Reading a minibinder's interface with a hemerythrin-like protein

The target is a hemerythrin-like domain-containing protein from the Cyanobacteriota/Melainabacteria group, or possibly one domain of it. The site lies on its helices, mainly from E69 to E88, with R49, Q56 and K152 nearby.

Target sequence: MGENAQGDAHVVDMLRADHGQIRELLSRLEMADKAEQDRVLADLFLDLRIFSVLEQQFFYPSLSPIVDEKQILELGKELYFMLTLMLELESTYASEEPLQTTLAQLRVCFDQHVTKDEGLFKQMERWAVDCRSQLSIVADKMEVYRVELKQKLCRNFKAQCQNSFAPPALVHRRCA

The binder is a helical protein of 74 residues, starting as: SSSKIAKIFLHLLFAMIEIISTMPGISEEFKKKMKELLKEARGKSPEELEEFGKELKKKDPEFFKKMKEFAEKL

A model of the two together, with the target as the first chain:
């Protein structure tokens, strides 16, 4: 958990911390050797899935007073597209094929998504002053659900490893 | 103007990703079919997603039913 997401975290600070962490993992994956690729792919997929759920189920619905449903649907489609690229990235890794093309697509898509999120943060500036307590409640819900989702996904990942021949390096390092 | 059907189907597509990624006991054949659907749904507009979802429900109602059952277990 980043310092920006601790205790007093506003929704915006929390999401910016997520942006930074996912960008860090993307950069590490771009430079990683094969041994590190296992670990970084697992961390990236976990963080991207959690981020997507938090935006889809909590953040974007909270913006309904200032963003129309069509725009929210388009943002959801972007998250969906990124997750399909992540699935393709894992498949490409499992087939021992080069990752560069799919990873570049994911990086571009994520950077464009961050730019759109930042635009939403600017739209919120005037509105958020009037809705501070409501947004604080949303941030609290997001943090509670993040913990629950991370625990759920880590348990499912361990169960999957027990039922397969996957090496221990595929277990998420942040799950213990 | 955005349809409730497009929103529902998008949520189902997210559920497919989670099923592929986390659920034990899913056959590789079923995962492959879900992955093919996910790739086909890429880049579709909200209107195209609505039509895609309607067609999938008509053409493969058993698959659609199974997806909903797995999604409820998430």
């Amino acid at each position: 958990m980043g310092e920006n997401a601790q205790g007093d975290a506003h929704v915006v600070d929390m999401l910016r911390a997520d942006h930074g962490q996912i960008r860090e993992l993307l950069s590490r994956l771009e430079m990683a050797d094969k041994a590190e690729q296992d670990r970084v792919l697992a961390d990236l997929f976990l963080d991207l899935r959690i981020f997507s759920v938090l935006e889809q189920q909590f953040f974007y619905p909270s913006l309904s007073p200032i963003v129309d449903e069509k725009q929210i649907l388009e943002l959801g489609k972007e998250l969906y597209f990124m997750l399909t690229l992540m699935l393709e990235l894992e498949s490409t890794y499992a087939s021992e094929e080069p990752l560069q093309t799919t990873l570049a697509q994911l990086r571009v898509c994520f950077d464009q998504h961050v730019t759109k999120d930042e635009g939403l943060f600017k739209q919120m500036e005037r509105w958020a002053v009037d809705c501070r307590s409501q947004l604080s409640i949303v941030a609290d819900k997001m943090e509670v659900y993040r913990v629950e989702l991370k625990q759920k996904l880590c348990r499912n990942f361990k169960a999957q490893c027990q039922n397969s021949f996957a090496p221990p390096a595929l277990v998420h390092r942040r799950c213990a | 103007s955005s349809s409730k059907i497009a929103k529902i189907f998008l949520h189902l597509l997210f559920a497919m990703i989670e099923i592929i990624s986390t659920m034990p006991g899913i056959s590789e054949e079923f995962k492959k079919k879900m992955k093919e659907l996910l790739k086909e749904a890429r880049g579709k507009s909200p209107e195209e997603l609505e039509e895609f979802g309607k067609e999938l429900k008509k053409k493969d109602p058993e698959f659609f039913k199974k997806m909903k059952e797995f999604a409820e277990k998430l």

All structures and binding effects here are computed, and none has been measured. Every change is made in the binder, and each mutant is compared with the parent, the best design so far.

Binder S45 grazes target K77, and P46 rests on target L73, E74 and K77. If we make S45->Y/P46->V, do we lose predicted affinity? Yes, it falls sharply. No reliable pose emerges, so the contacts cannot tell us which change is responsible.

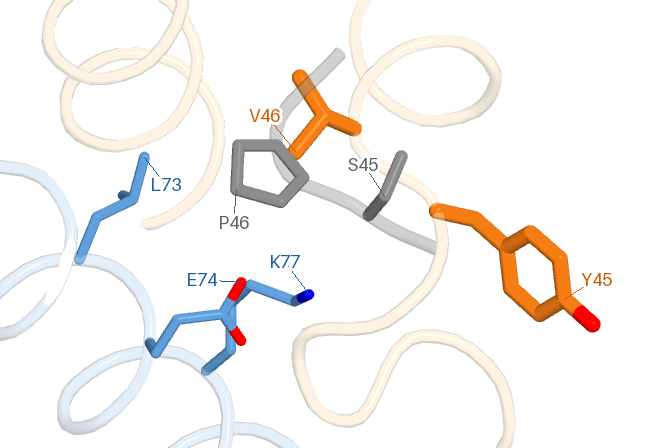
S45->Y/P46->V laid onto the parent's pose, with old side chains gray, new ones orange, and target L73, E74 and K77 blue. Dashes in these pictures mark polar contacts in a single prediction; the text follows the consensus of the predictions, so the two can differ.

Binder T22 lies against target L153 and N156, while L38 packs against target Y80 and hydrogen-bonds to it through the backbone. What does T22->L/L38->F do to modelled binding? It weakens it greatly, leaving no convincing pose. Both side chains grow, so crowding is possible, as is a poor match for leucine at the former polar position.

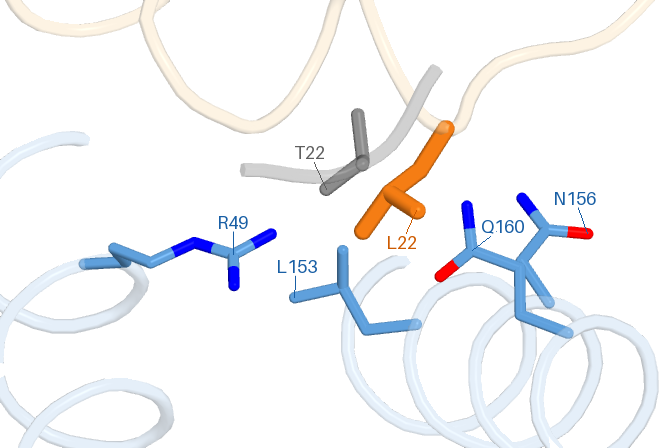
T22->L with target R49, L153, N156 and Q160.

Binder A6 just reaches target L73, and E18 forms a salt bridge with target R49. What does A6->R/E18->D do to expected affinity? It reduces it. R6 leans on L73 and D18 keeps the bridge, while binder P46 loses target K77 and new contacts appear elsewhere. Shorter aspartate may pull the helix out of place, but the contacts offer no clear explanation.

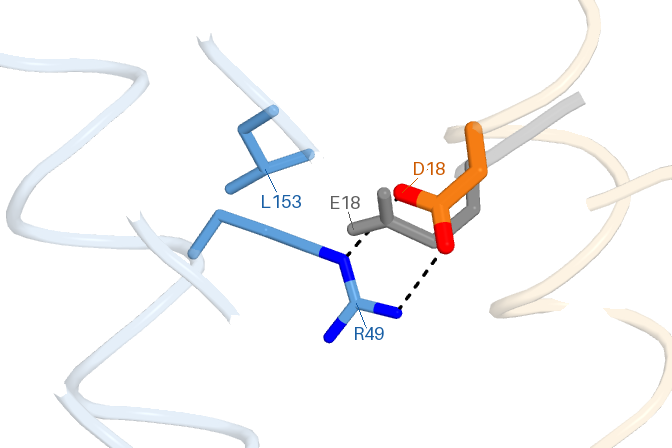
E18->D with target R49 and L153.

Binder L49 sits against target K77, and the terminal L74 makes a backbone hydrogen bond to target K152. If we make L49->A/L74->F, does predicted affinity drop? Yes, it does. Neither new residue holds a steady contact, and binder A41, K44 and P46 lose their respective contacts with target Y80, K77 and L73. Alanine may be too short to support the packing around K77.

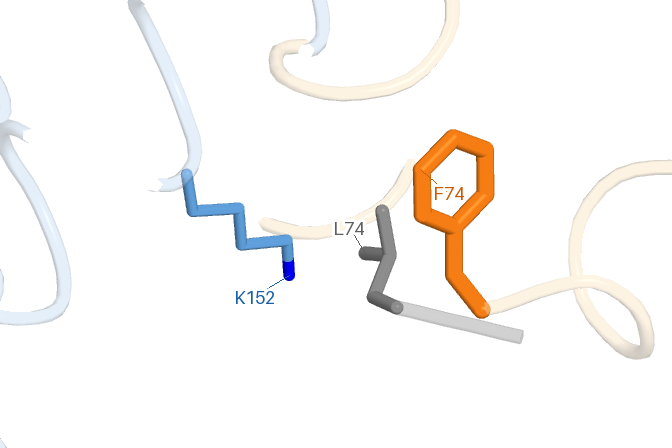
L74->F with target K152.

Binder F14 nestles among target Q56, G76, L79, Y80 and L83, and I17 meets target Y80, L83 and L87. What does F14->M/I17->V do to computed binding? It weakens it severely, and the binder finds no dependable pose. Trimming two neighbors together may leave this hydrophobic patch underfilled.

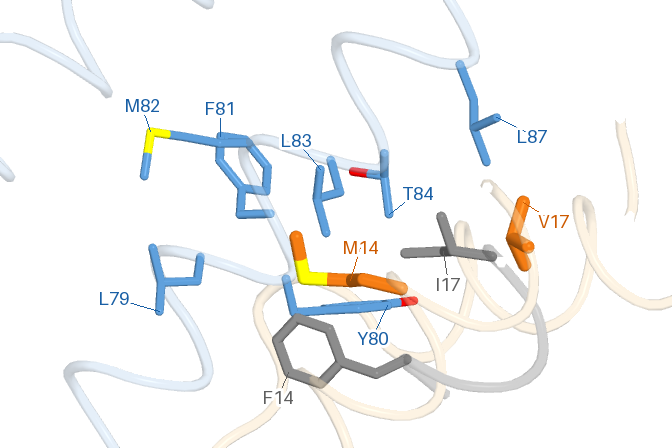
F14->M/I17->V laid onto the parent's pose, with target L79, Y80, F81, M82, L83, T84 and L87.

Binder F14 and L38 both touch target Y80, from different helices. What does F14->I/L38->Y do to predicted affinity? It reduces it a great deal. The binder takes a different pose, with I14 on target K77, Y80 and F81, and Y38 only brushing target L73. The new shapes probably cannot reproduce the original fit around Y80.

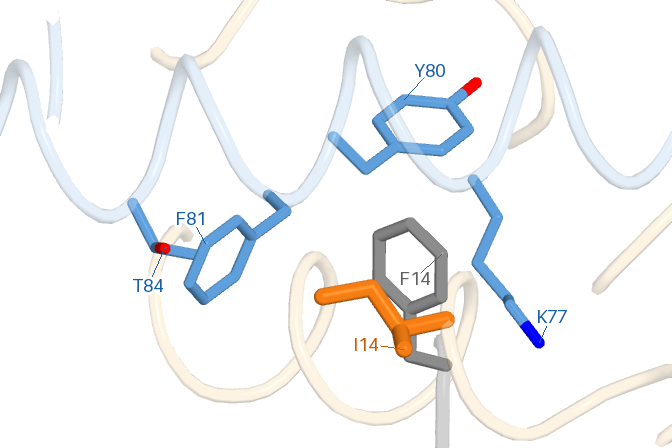
F14->I, with the old binder laid onto the new pose, beside target K77, Y80, F81 and T84.

Binder L13 and A41 also border target Y80. If we make L13->F/A41->V, do we lose modelled affinity? Yes, much of it, along with any trustworthy pose. Enlarging both residues may leave too little room for the tyrosine ring.

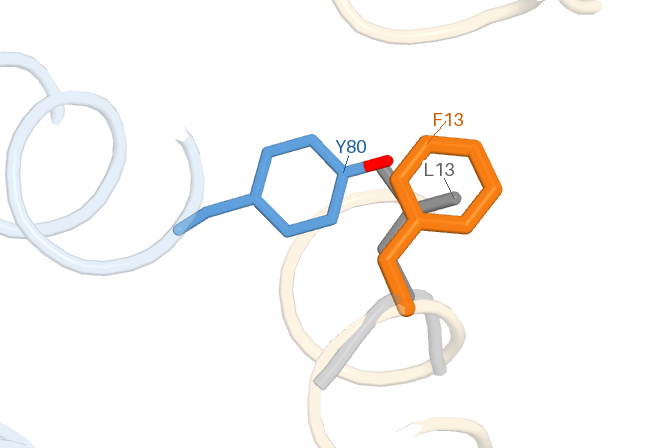
L13->F with target Y80.

Binder A6 and K31 make glancing contacts with target L73 and Q160 respectively, and A41 packs against target Y80. What does A6->L/K31->M/A41->G do to expected binding? It weakens it drastically, and no pose is convincing. Glycine removes the methyl group beside Y80 and tends to loosen helices, though the other changes could also be responsible.

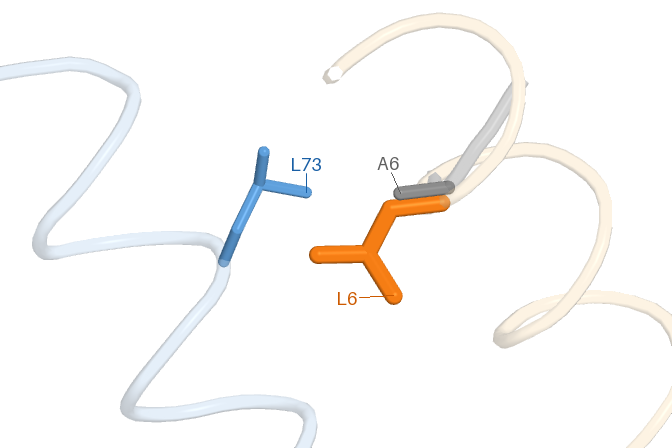
A6->L with target L73.

Binder L13 touches target Y80, and F14 covers the adjoining patch that includes target L79 and L83. What does L13->W/F14->N do to predicted affinity? It reduces it steeply, again without a reliable pose. Tryptophan may crowd Y80, and asparagine would put a small polar group on a largely greasy surface.

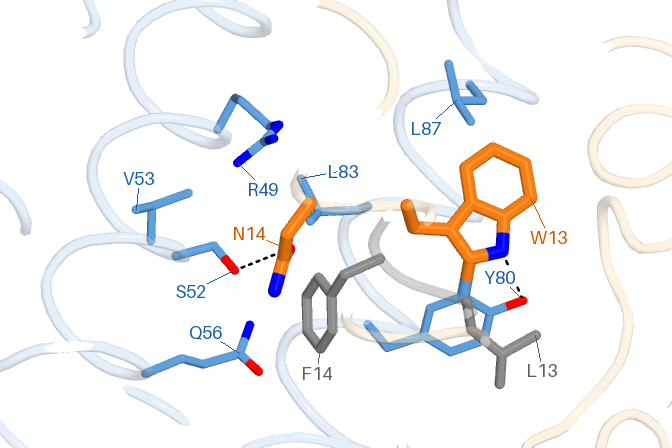
L13->W/F14->N with target R49, S52, V53, Q56, Y80, L83 and L87.

Binder S3 has no lasting contact, while F14 occupies the patch between target Q56 and L83. If we make S3->Y/F14->M, do we lose predicted affinity? No, we gain it, and this mutant becomes the parent. Y3 lies across target K70 and L73, and M14 meets target S52, Q56, Y80 and L83. The new ring probably extends the interface while flexible methionine adapts to the patch. Methionine can evidently work here, so the earlier F14->M/I17->V loss may reflect the valine or the absence of Y3.

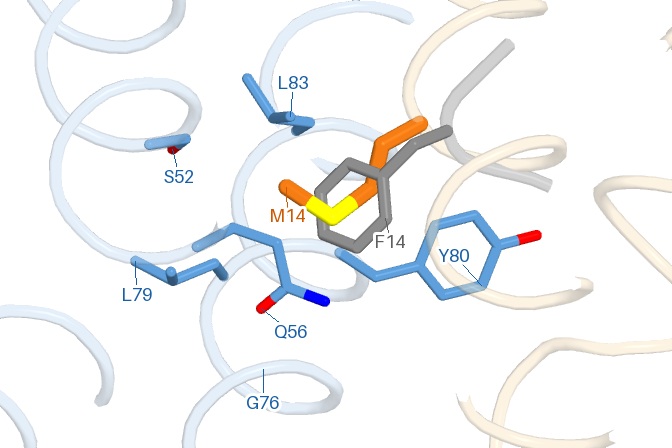
F14->M with target S52, Q56, G76, L79, Y80 and L83.

In this parent, binder T22 touches target N156, and A41 only skims target Y80. What does T22->D/A41->T do to modelled binding? It strengthens it, and both changes are carried forward. D22 forms a salt bridge with target R49, and T41 hydrogen-bonds to Y80. These pairings seem to outweigh the loss of binder K44's backbone bond to target K77 and P46's contact with target K70. Threonine is about the size of the valine tried earlier but offers a hydroxyl, although the two were tested with different accompanying changes.

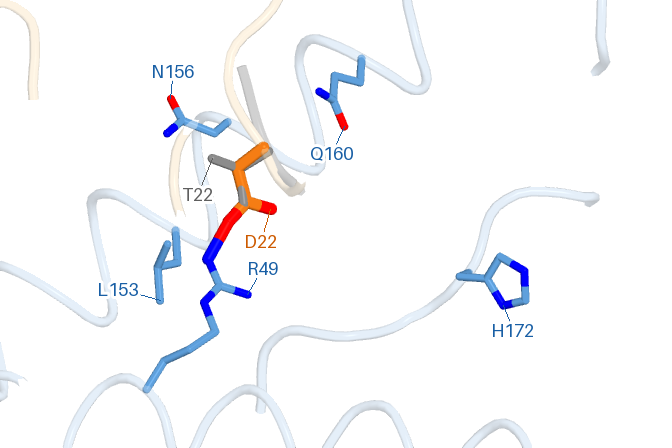
T22->D with target R49, L153, N156, Q160 and H172.

Binder E18 pairs with target R49, and L74 bonds through its backbone to target K152. Binder R42 packs along target F81 and T84, hydrogen-bonds to T84 and forms a salt bridge with target E88. What does E18->H/R42->K/L74->F do to expected affinity? It leaves it about the same, so the parent stays. H18 rests on R49 without a salt bridge, perhaps tolerated because D22 supplies one. K42 loses the hydrogen bond but keeps the packing and charge pairing. F74 keeps the backbone bond and adds packing against K152, which casts more suspicion on L49->A in the earlier pair.

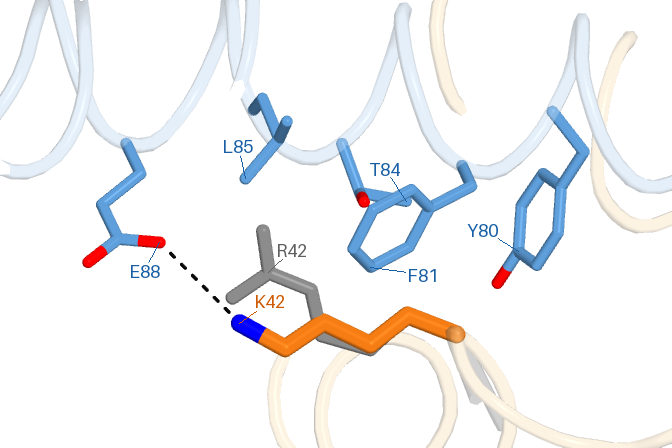
R42->K with target Y80, F81, T84, L85 and E88.

Binder S2 has no steady partner, S21 touches target F45, and P46 sits on target L73, E74 and K77. If we make S2->N/S21->L/P46->I, does predicted affinity fall? No, it rises, and this mutant is the new parent. N2 barely reaches target E69, L21 packs against target R49 and L87, and I46 keeps proline's partners. Binder L49 gains contact with target K77, while K7 and I17 lose target E69 and F45 respectively. Extra hydrophobic burial at 21 and 46 is a plausible reason, though no change is tested alone.

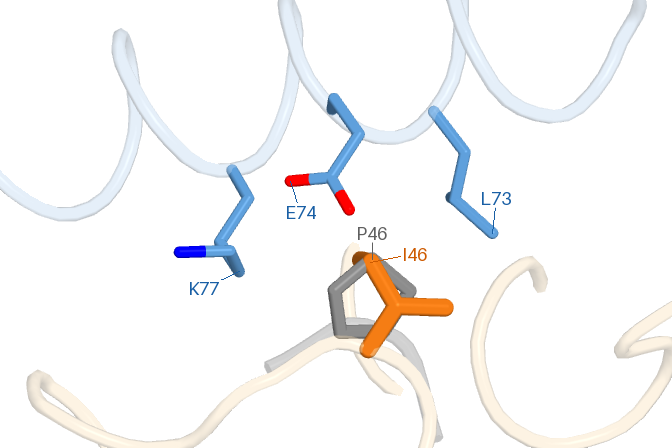
P46->I with target L73, E74 and K77.

Binder L10 lies over target G76, K77 and Y80, and I46 covers target L73, E74 and K77. What does L10->A/I46->S do to computed binding? It weakens it greatly, and no credible pose remains. Both changes strip hydrophobic bulk from around K77, probably uncovering the target helix.

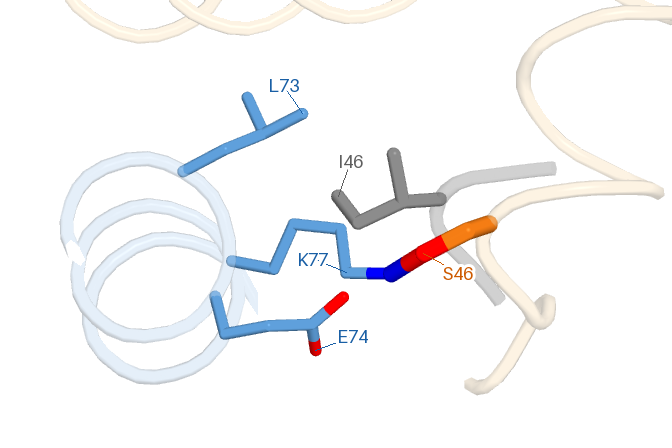
I46->S with target L73, E74 and K77.

Binder M23 makes no consistent contact, and K44 hardly touches target K77. What does M23->G/K44->M do to predicted affinity? It leaves it essentially alone, and the parent is kept. G23 brushes target Q160, and M44 still only grazes K77. These loop side chains seem too peripheral to matter much.

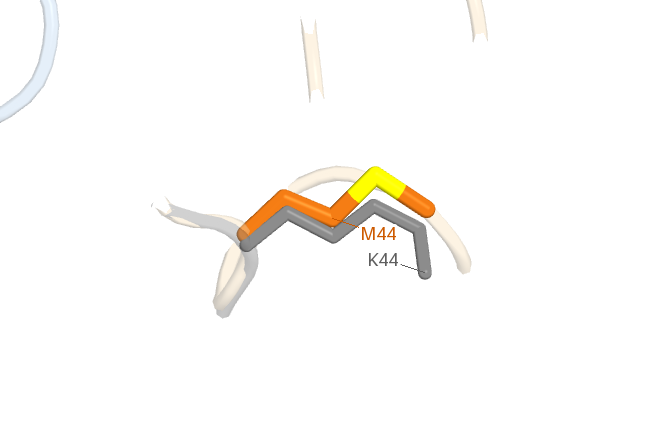
K44->M, with no target residue near enough to be drawn.

Binder K7 leans on target L73, and L38 has its packing and backbone bond with target Y80. If we make K7->R/L38->I, do we lose modelled affinity? No, it holds about steady, and the parent stays. R7 keeps L73 and adds a salt bridge with target E69, I38 trades Y80 for target T84, and binder L21 picks up target E90. The gains and losses may cancel.

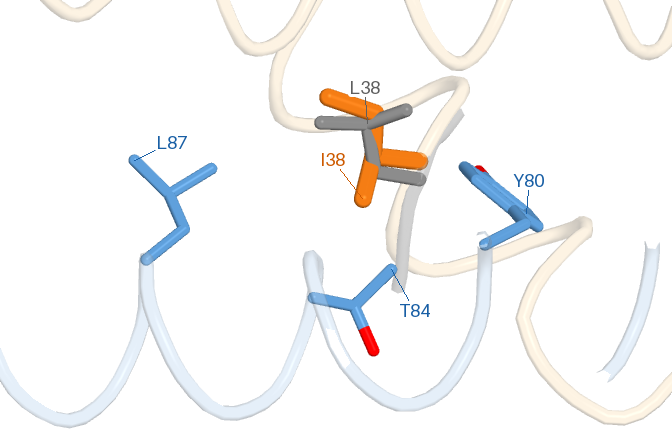
L38->I with target Y80, T84 and L87.

The best design overall carries S2->N/S3->Y/F14->M/S21->L/T22->D/A41->T/P46->I. Its interface is modelled with confidence, and it is predicted to bind far better than the starting design.

Final sequence: SNYKIAKIFLHLLMAMIEIILDMPGISEEFKKKMKELLKETRGKSIEELEEFGKELKKKDPEFFKKMKEFAEKL

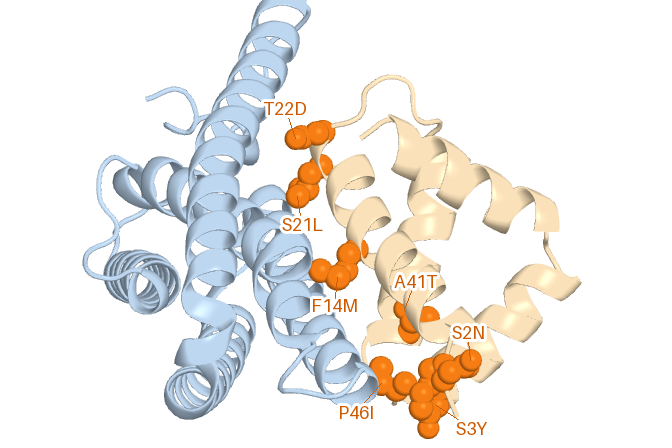
The final complex, with the target pale blue, the binder pale orange, and side chains that differ from the start as orange spheres.

The predictions favor a close, mostly hydrophobic fit around target Y80 and its neighbors K77, L83 and L87. Binder L10, L13, M14, I17, I20, L21 and L38 provide it, with T41 adding a hydrogen bond to Y80. Phenylalanine also serves at 14, and isoleucine at 38. Toward target K70, L73 and K77, the favored binder residues are an aromatic Y3 and aliphatic I46 and L49. Around the edge, the models favor complementary charges: acids at binder 18 and 22 facing target R49, with 18 apparently replaceable once D22 is present, and arginine or lysine at 42 facing target E88. The final model also pairs binder E47 with target K70.

The predictions disfavor larger aromatics at binder 13 or 38, smaller side chains at 10, 17 or 49, asparagine or isoleucine at 14, glycine at 41 and serine at 46. Since every mutant combines changes, these preferences are better supported for the combinations than for any single residue.